Scientist: A methionine sits in a loop of ArsD, the arsenical resistance operon transcriptional repressor from Bacillota, and a designed nanobody is modelled around it.

The target sequence is: MENQTKTKIIVYGLKNDAPAQSGGCGCGPEGCGPQATMGEMYDEMVADLSGKMDNLEFEFIDVMENDLDDESEVVDLMKKEFPIPYVQINDKLRFYGGISSQAIYNDITKA

The starting binder is: QVQLVESGGGLVQPGRSLRLSCAASGYTVSRHTHAWYRQAPGKQRELVASISSRGRTEYADSVKGRFTISRDNGKNTVYLQMNSLKPEDTAVYYCNVGYGLYWGQGTQVTVSS

Structure prediction before any mutation:
């Protein structure tokens, strides 16, 4: 059964920081109180998708703790100021600005 | 606990020089791309200079030949050497890391004619 293709999900972000939340004073529930870090959002996504699907591989890459290839798609998005976190599925950047288990599930099962 | 602290701004006459410093803490400067941006009153923030983790530099056309970005990894600090200053260089100058992941508070540069 080693031949089953695994879906590789990589999140690029800052493990100990919350995603940037644009808006005025930031007084929404998450803006005025503790927000989940990108690492915590990643862990929640892993738990949720692992309960729904098999054949997933997960990785979190902290962009401050790792060297990034200057010519990578990740760096290209950062240069264009797209907000982290980025979600890469099977080596293609699919989502940015947040981690949505539902969006990831839909993307995987649609294909 | 990433912090960037700019210093070295001030009031200078046209044709003079200033060196801005961006002291970094909470991470290693040599592993990341840094940039200097500036914002003049009523204008959009613009890229001035950048230096990649591998040392590759880029400059805005308006400052090429006059400004030099550099870094000292031993002091964990990024610099902007600004020569032949002009009144149009007047702005608040900001250092950032990681293409805008973290920003300093800025330092004022004023070039009075």
């Amino acid at each position: 059964m080693e031949n089953q293709t695994k879906t590789k999900i990589i999140v690029y972000g800052l493990k100990n920081d919350a995603p940037a939340q644009s808006g005025g004073c930031g007084c929404g529930p998450e803006g005025c109180g503790p927000q989940a870090t990108m690492g915590e959002m990643y862990d929640e996504m892993v738990a949720d998708l692992s309960g729904k699907m098999d054949n997933l591989e997960f990785e979190f890459i902290d962009v401050m703790e790792n060297d990034l290839d200057d010519e990578s798609e990740v760096v290209d998005l950062m240069k264009k100021e797209f907000p982290i976190p980025y979600v890469q599925i099977n080596d293609k950047l699919r989502f940015y600005g947040g981690i949505s288990s539902q969006a990831i599930y839909n993307d995987i099962t649609k294909a | 606990q990433v912090q960037l602290v700019e210093s070295g701004g001030g009031l200078v006459q046209p044709g003079r020089s200033l060196r801005l410093s961006c002291a970094a803490s909470g991470y290693t400067v040599s592993r990341h791309t840094h940039a200097w941006y500036r914002q003049a009153p009523g204008k959009q923030r613009e890229l001035v200079a950048s230096i990649s983790s591998r040392g590759r530099t880029e400059y805005a056309d308006s400052v090429k030949g006059r400004f030099t970005i550099s870094r000292d990894n031993g002091k964990n600090t990024v610099y902007l050497q600004m020569n032949s200053l002009k009144p149009e260089d007047t702005a608040v100058y900001y250092c950032n890391v990681g293409y805008g992941l973290y920003w300093g508070q800025g330092t004022q540069v004023t070039v009075s004619s």

How do they meet?

Colleague: That methionine is Met64, numbering each chain sequentially rather than by an antibody scheme. The binder surrounds it with Tyr27 and His32 from its CDR1 loop and Val97, Leu101 and Tyr102 from CDR3. Every structure and outcome here is a computed prediction, untested by experiment.

Scientist: In the binder, what comes of swapping tyrosine 27 to phenylalanine, serine 52 to alanine and tyrosine 102 to glutamine?

Colleague: Predicted affinity is lower. Both tyrosines originally lie against target Met64, while Ser52 in CDR2 grazes target Asp70. The mutant cannot be placed reliably, and no single swap can be blamed.

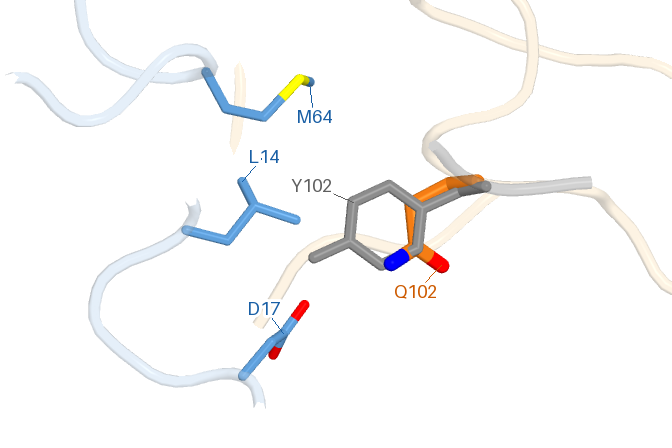
Tyrosine 102 to glutamine, with the old side chain gray, the new one orange, and target Leu14, Asp17 and Met64 blue. These views use one predicted model apiece and draw its polar contacts as dashes; some don't hold up in repeat predictions, and the text doesn't count them.

Scientist: And tyrosine 102 to glutamate alone?

Colleague: It is inferior by the score, with no dependable pose. The tyrosine covers target Leu14 and Met64 and hydrogen bonds to Asp17. Glutamate lacks the ring and would presumably repel that aspartate.

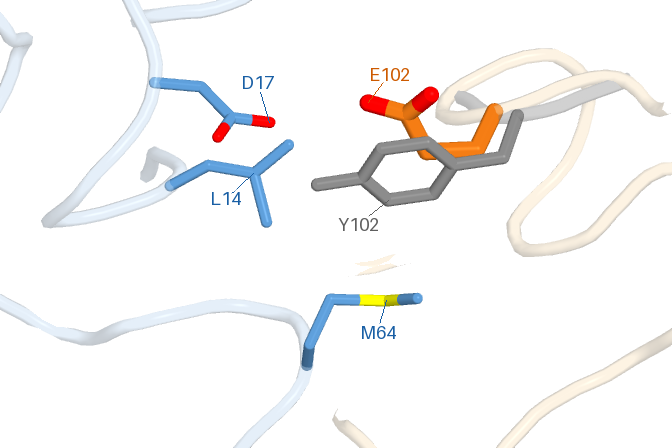
Tyrosine 102 to glutamate, beside target Leu14, Asp17 and Met64.

Scientist: What about serine 53 to asparagine with glycine 98 to leucine?

Colleague: Predicted affinity is much higher, and this becomes the parent sequence for further swaps. Gly98 in CDR3 hardly reaches target Met78, whereas leucine nestles against Val63, Leu68 and Met78. In CDR2, Asn53 brushes target Leu68 and Asp70, where serine had no lasting contact. Covering the hydrophobic patch probably matters more, though the swaps aren't separated.

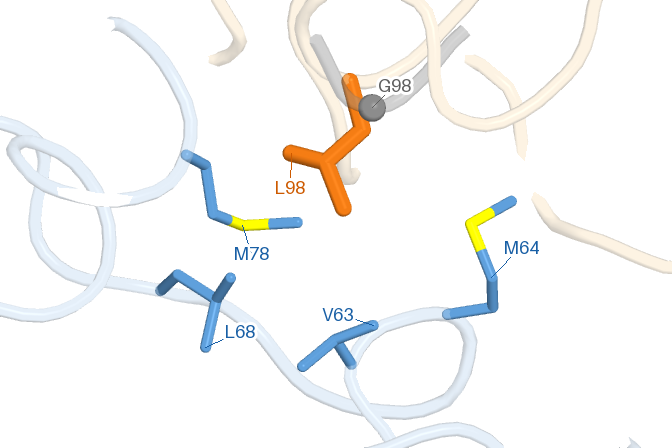
Glycine 98 to leucine, among target Val63, Met64, Leu68 and Met78.

Scientist: Suppose we take asparagine 53 to aspartate and leucine 98 to alanine.

Colleague: That mutant is far inferior by the score. Alanine only skims target Met64 and Met78, and Asp53 puts a negative charge near target Asp70. Lost packing and repulsion could both contribute.

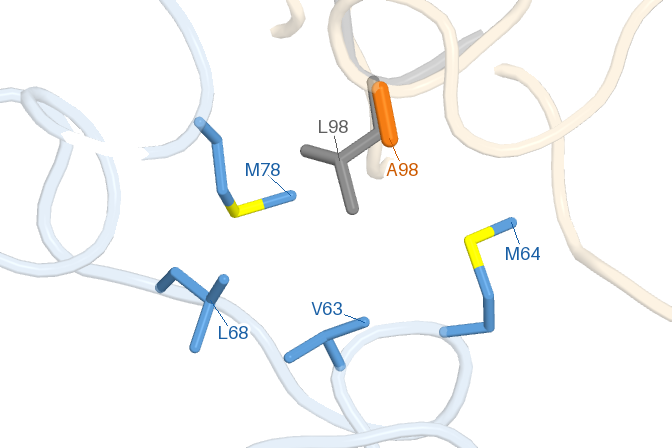
Leucine 98 to alanine, with target Val63, Met64, Leu68 and Met78.

Scientist: How does leucine 98 to phenylalanine fare?

Colleague: It has much lower predicted affinity. Yet the ring keeps leucine's partners and adds target Met64 and Val75, so the contacts don't explain the drop. Touching more of the target needn't mean fitting better.

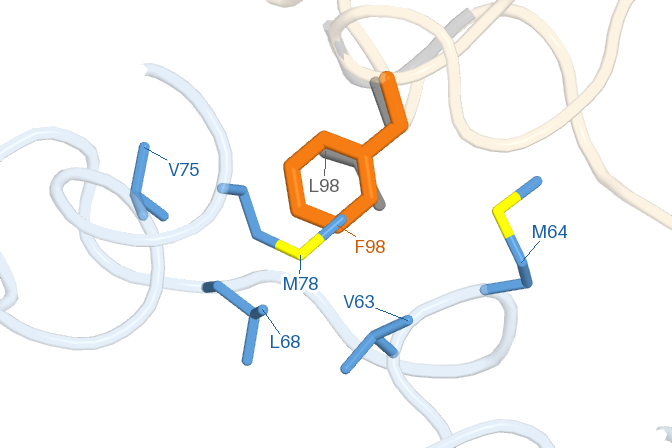
Leucine 98 to phenylalanine, amid target Val63, Met64, Leu68, Val75 and Met78.

Scientist: Consider asparagine 53 to phenylalanine, valine 97 to methionine and tyrosine 102 to phenylalanine.

Colleague: By the score, that is inferior. Positions 53 and 97 keep similar contacts, but Phe102 has no hydroxyl to offer target Asp17. Binder Leu101 also shifts from target Leu14 and Met64 to Met78. The missing hydrogen bond may matter, although binder Tyr99 gains one to target Asp70.

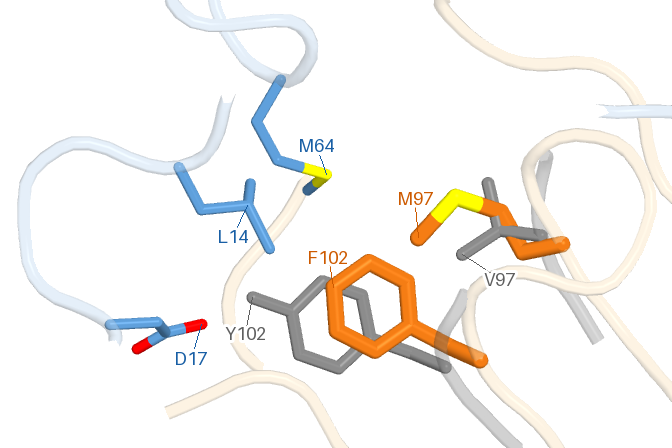
Tyrosine 102 to phenylalanine and valine 97 to methionine, near target Leu14, Asp17 and Met64.

Scientist: What of arginine 31 to lysine, asparagine 53 to aspartate and leucine 98 to tryptophan?

Colleague: Predicted affinity comes out lower. Arg31 in CDR1 forms a salt bridge with target Asp67, which lysine scarcely reaches. Asp53 again sits near target Asp70, and Trp98 trades target Val63 for Val75. New polar contacts, including binder Glu58 with target Lys79, apparently don't compensate.

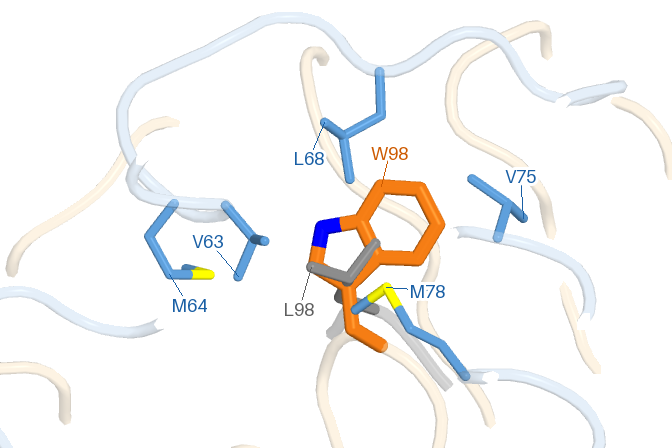
Leucine 98 to tryptophan, with target Val63, Met64, Leu68, Val75 and Met78.

Scientist: And just leucine 98 to valine?

Colleague: It is inferior to the parent sequence by the score. Valine meets target Met64 and Met78 but gives up Val63 and Leu68, and binder Val97 comes away from target Met64. The shorter side chain probably cannot span the patch.

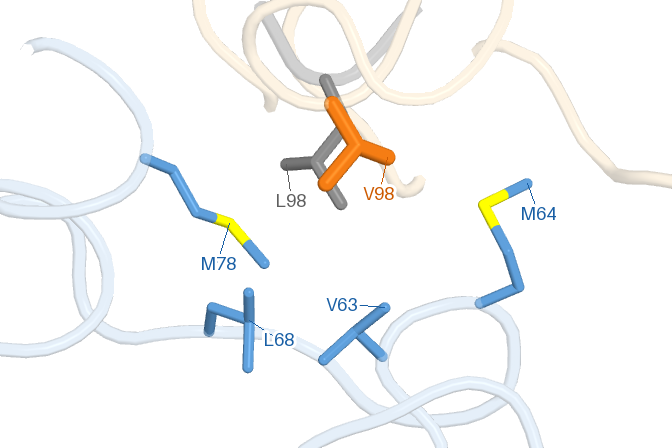
Leucine 98 to valine, beside target Val63, Met64, Leu68 and Met78.

Scientist: What does tyrosine 99 to phenylalanine do?

Colleague: It gives higher predicted affinity and joins the parent sequence. Either ring at this CDR3 position rests on the target's helical Val75, Met78 and Lys79. The gains appear in CDR2, where Ser52 now hydrogen bonds to target Asp70, and Asn53 to the backbone of target Leu68. Removing the hydroxyl may let the binder settle differently.

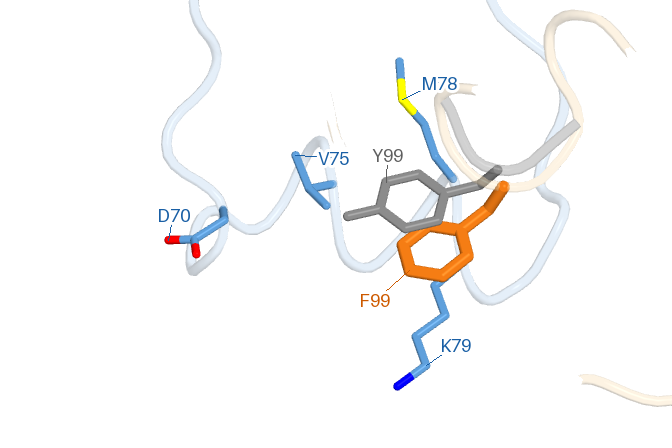
Tyrosine 99 to phenylalanine, with target Asp70, Val75, Met78 and Lys79.

Scientist: How about histidine 32 to proline, leucine 98 to valine and tyrosine 102 to threonine?

Colleague: Predicted affinity is far lower, and no trustworthy pose emerges. His32 normally hydrogen bonds to the backbone of target Met64, which proline's side chain cannot do. The other swaps shorten side chains that cover target Val63, Met64 and Met78, so all three are suspects.

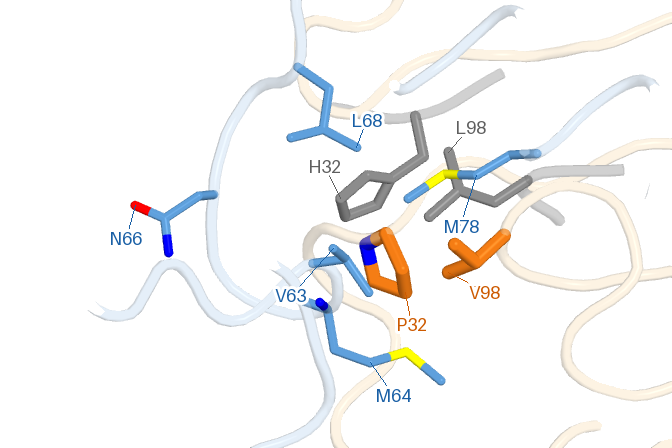
Leucine 98 to valine and histidine 32 to proline, near target Val63, Met64, Asn66, Leu68 and Met78.

Scientist: Take serine 52 to proline, arginine 54 to alanine and leucine 98 to glutamine.

Colleague: The score rates that far inferior. Pro52 loses the hydrogen bond to target Asp70, and Ala54 loses arginine's packing there. Gln98 bonds to the backbone of target Val63 in place of leucine's hydrophobic contacts, plausibly a poor exchange. Binder Arg31 loses its salt bridge too.

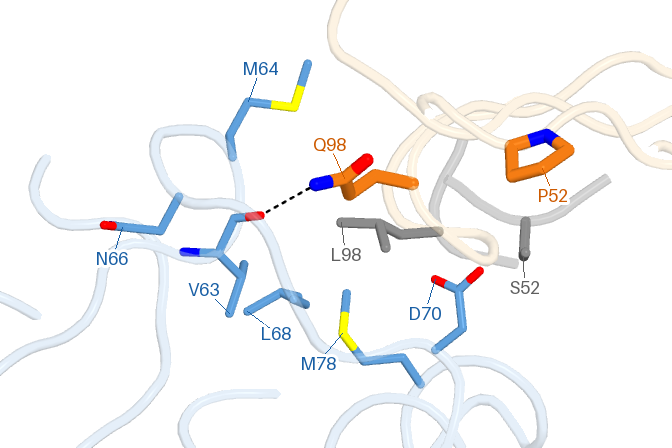
Leucine 98 to glutamine and serine 52 to proline, with target Val63, Met64, Leu68, Asp70 and Met78.

Scientist: What happens with histidine 34 to asparagine, leucine 98 to tyrosine and phenylalanine 99 to tyrosine?

Colleague: This mutant is superior by the score, so all three swaps enter the parent sequence. Tyr98 lies across target Met64, Leu68 and Met78, where leucine met Val63 and Met78. Tyr99 keeps target Met78 and Lys79 but leaves Val75, and neither residue at binder position 34 makes a stable contact. Since phenylalanine at 98 fared badly, the hydroxyl or the accompanying swaps may matter, but the contacts don't settle which.

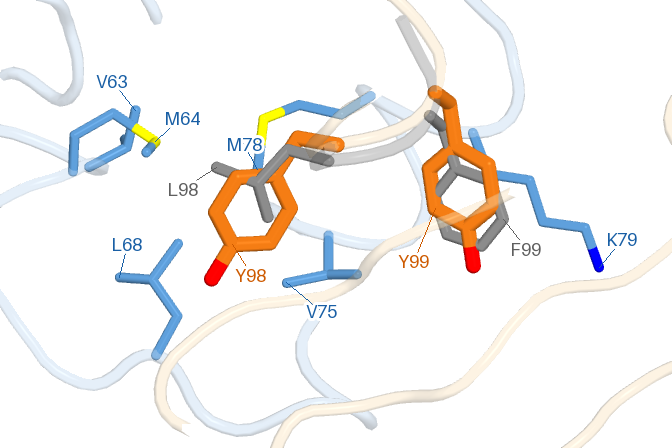
Leucine 98 to tyrosine and phenylalanine 99 to tyrosine, among target Val63, Met64, Leu68, Val75, Met78 and Lys79.

Scientist: And histidine 32 to methionine with arginine 56 to tyrosine?

Colleague: Predicted affinity is much lower, and the binder docks differently. His32's bond to the target's Met64 backbone goes, as do the salt bridges from Arg56 in CDR2 to target Asp70 and Glu71. Met32 instead lands around target Leu14, Pro19 and Met38, and Tyr56 on target Asn16 and Thr37. Those lost polar contacts probably help orient the binder.

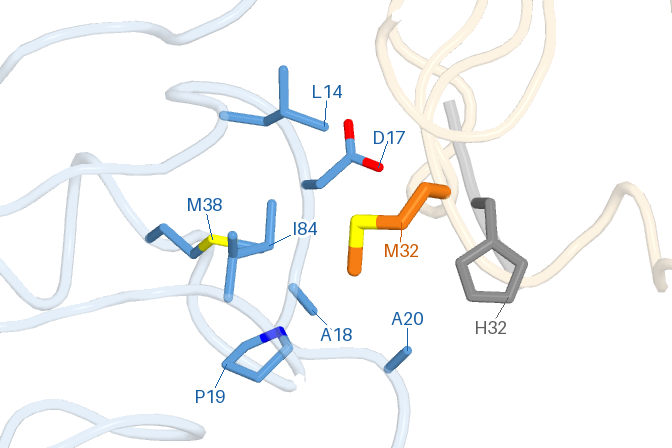
Histidine 32 to methionine, with the old binder laid onto the new pose, near target Leu14, Asp17, Pro19, Met38 and Ile84.

Scientist: Suppose we change asparagine 53 to leucine, arginine 54 to glycine and tyrosine 99 to phenylalanine.

Colleague: By the score it is far inferior. Leu53 rests on target Asp67, giving up asparagine's bond to the Leu68 backbone. Leu53 and Gly54 offer backbone hydrogen bonds to target Asp70, but the packing from Arg54 and the salt bridge from Arg56 to that aspartate disappear. Phe99 keeps tyrosine's contacts, which points toward CDR2 as the cause.

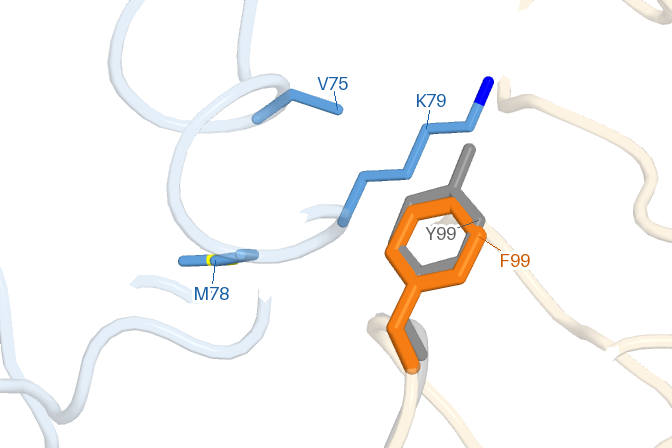
Tyrosine 99 to phenylalanine, beside target Val75, Met78 and Lys79.

Scientist: What about tyrosine 27 to lysine?

Colleague: Predicted affinity is far lower, and the binder's placement becomes uncertain. A flexible, charged side chain seems a poor substitute for a ring lying against target Met64.

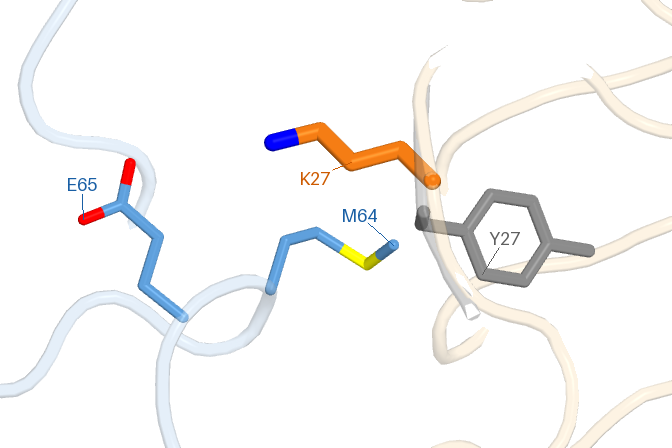
Tyrosine 27 to lysine, with the mutant laid onto the earlier design's pose, near target Met64 and Glu65.

Scientist: And tyrosine 27 to histidine?

Colleague: That too is far inferior by the score, without a reliable pose. Histidine is aromatic but smaller and more polar, suggesting that target Met64 needs a broader hydrophobic face here.

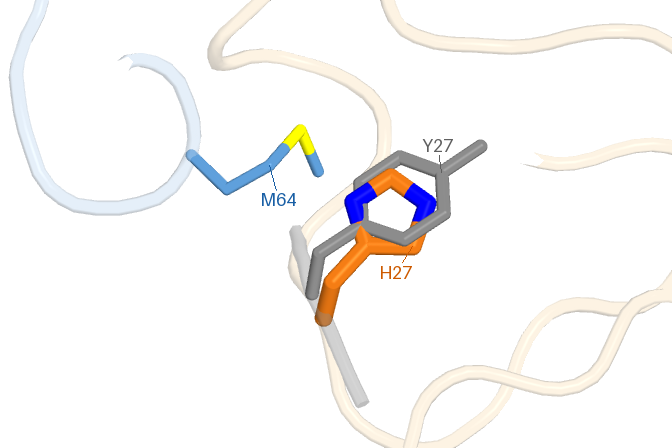
Tyrosine 27 to histidine, with the mutant laid onto the earlier design's pose, beside target Met64.

Scientist: How do threonine 33 to valine, arginine 56 to lysine and leucine 101 to aspartate fare?

Colleague: Together they give much lower predicted affinity and no convincing pose. In the parent sequence, Thr33 grazes target Val75, Arg56 pairs with target Asp70 and Glu71, and Leu101 sits against target Met78 and Ile84. Putting a charge on that greasy surface is a likely cost, though it isn't isolated.

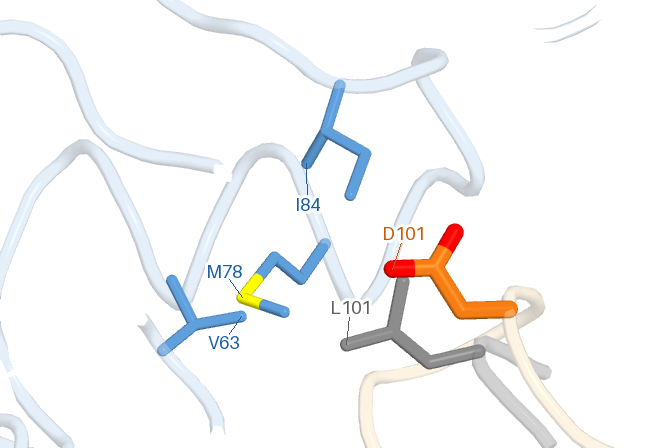
Leucine 101 to aspartate, with target Val63, Met78 and Ile84.

Scientist: What of arginine 54 to proline with tyrosine 99 to phenylalanine?

Colleague: Predicted affinity is essentially unchanged, and the parent sequence stays. Proline leans on target Asp70 as arginine does, and Phe99 keeps target Met78 and Lys79. Neither the charge at 54 nor the hydroxyl at 99 appears essential here.

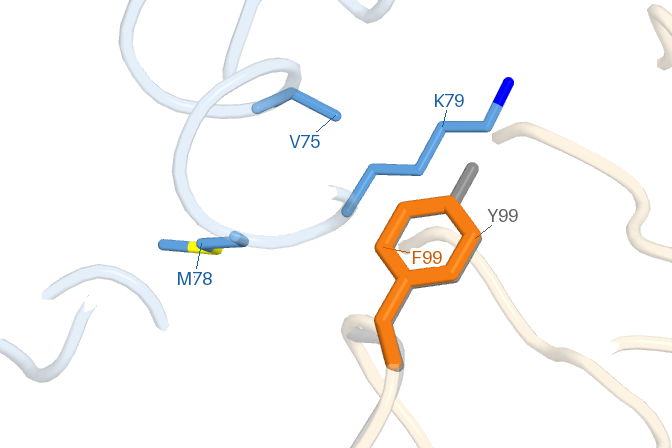
Tyrosine 99 to phenylalanine, near target Val75, Met78 and Lys79.

Scientist: Which design is best overall?

Colleague: The one carrying histidine 34 to asparagine, serine 53 to asparagine and glycine 98 to tyrosine. Its predicted affinity is much higher than the starting binder's, and its interface is modelled with confidence.

Its sequence is: QVQLVESGGGLVQPGRSLRLSCAASGYTVSRHTNAWYRQAPGKQRELVASISNRGRTEYADSVKGRFTISRDNGKNTVYLQMNSLKPEDTAVYYCNVYYGLYWGQGTQVTVSS

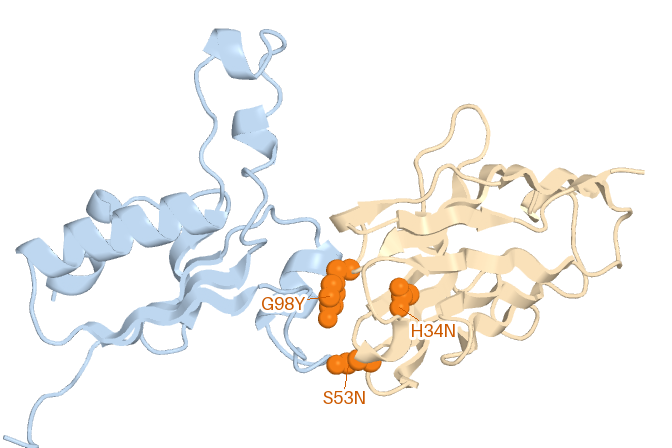
The whole final complex, with the target pale blue, the binder pale orange and the side chains that differ from the start as orange spheres.

Scientist: So what does this target want from a binder?

Colleague: The predictions favor hydrophobic cover over target Met64, Leu68 and Met78. On the binder, that means tyrosine at 27, leucine at 101, an aromatic ring at 99, and a tyrosine at 102 that both packs and hydrogen bonds to target Asp17. Position 98 does best with leucine or, alongside Asn34 and Tyr99, tyrosine. Bulk alone isn't enough there, as phenylalanine shows.

Around that core, they favor polar partners for the target's acidic loop. Binder Arg31 pairs with target Asp67, and Arg56 with target Asp70 and Glu71. Binder Ser52 hydrogen bonds to target Asp70, while binder His32 and Asn53 bond to the loop's backbone.

They disfavor lysine or histidine at 27, short side chains at 98, acidic residues at 53, 101 or 102, and removing those polar partners. Many of these swaps appear only in combination, so the advice is firmest for positions 27, 98 and 102.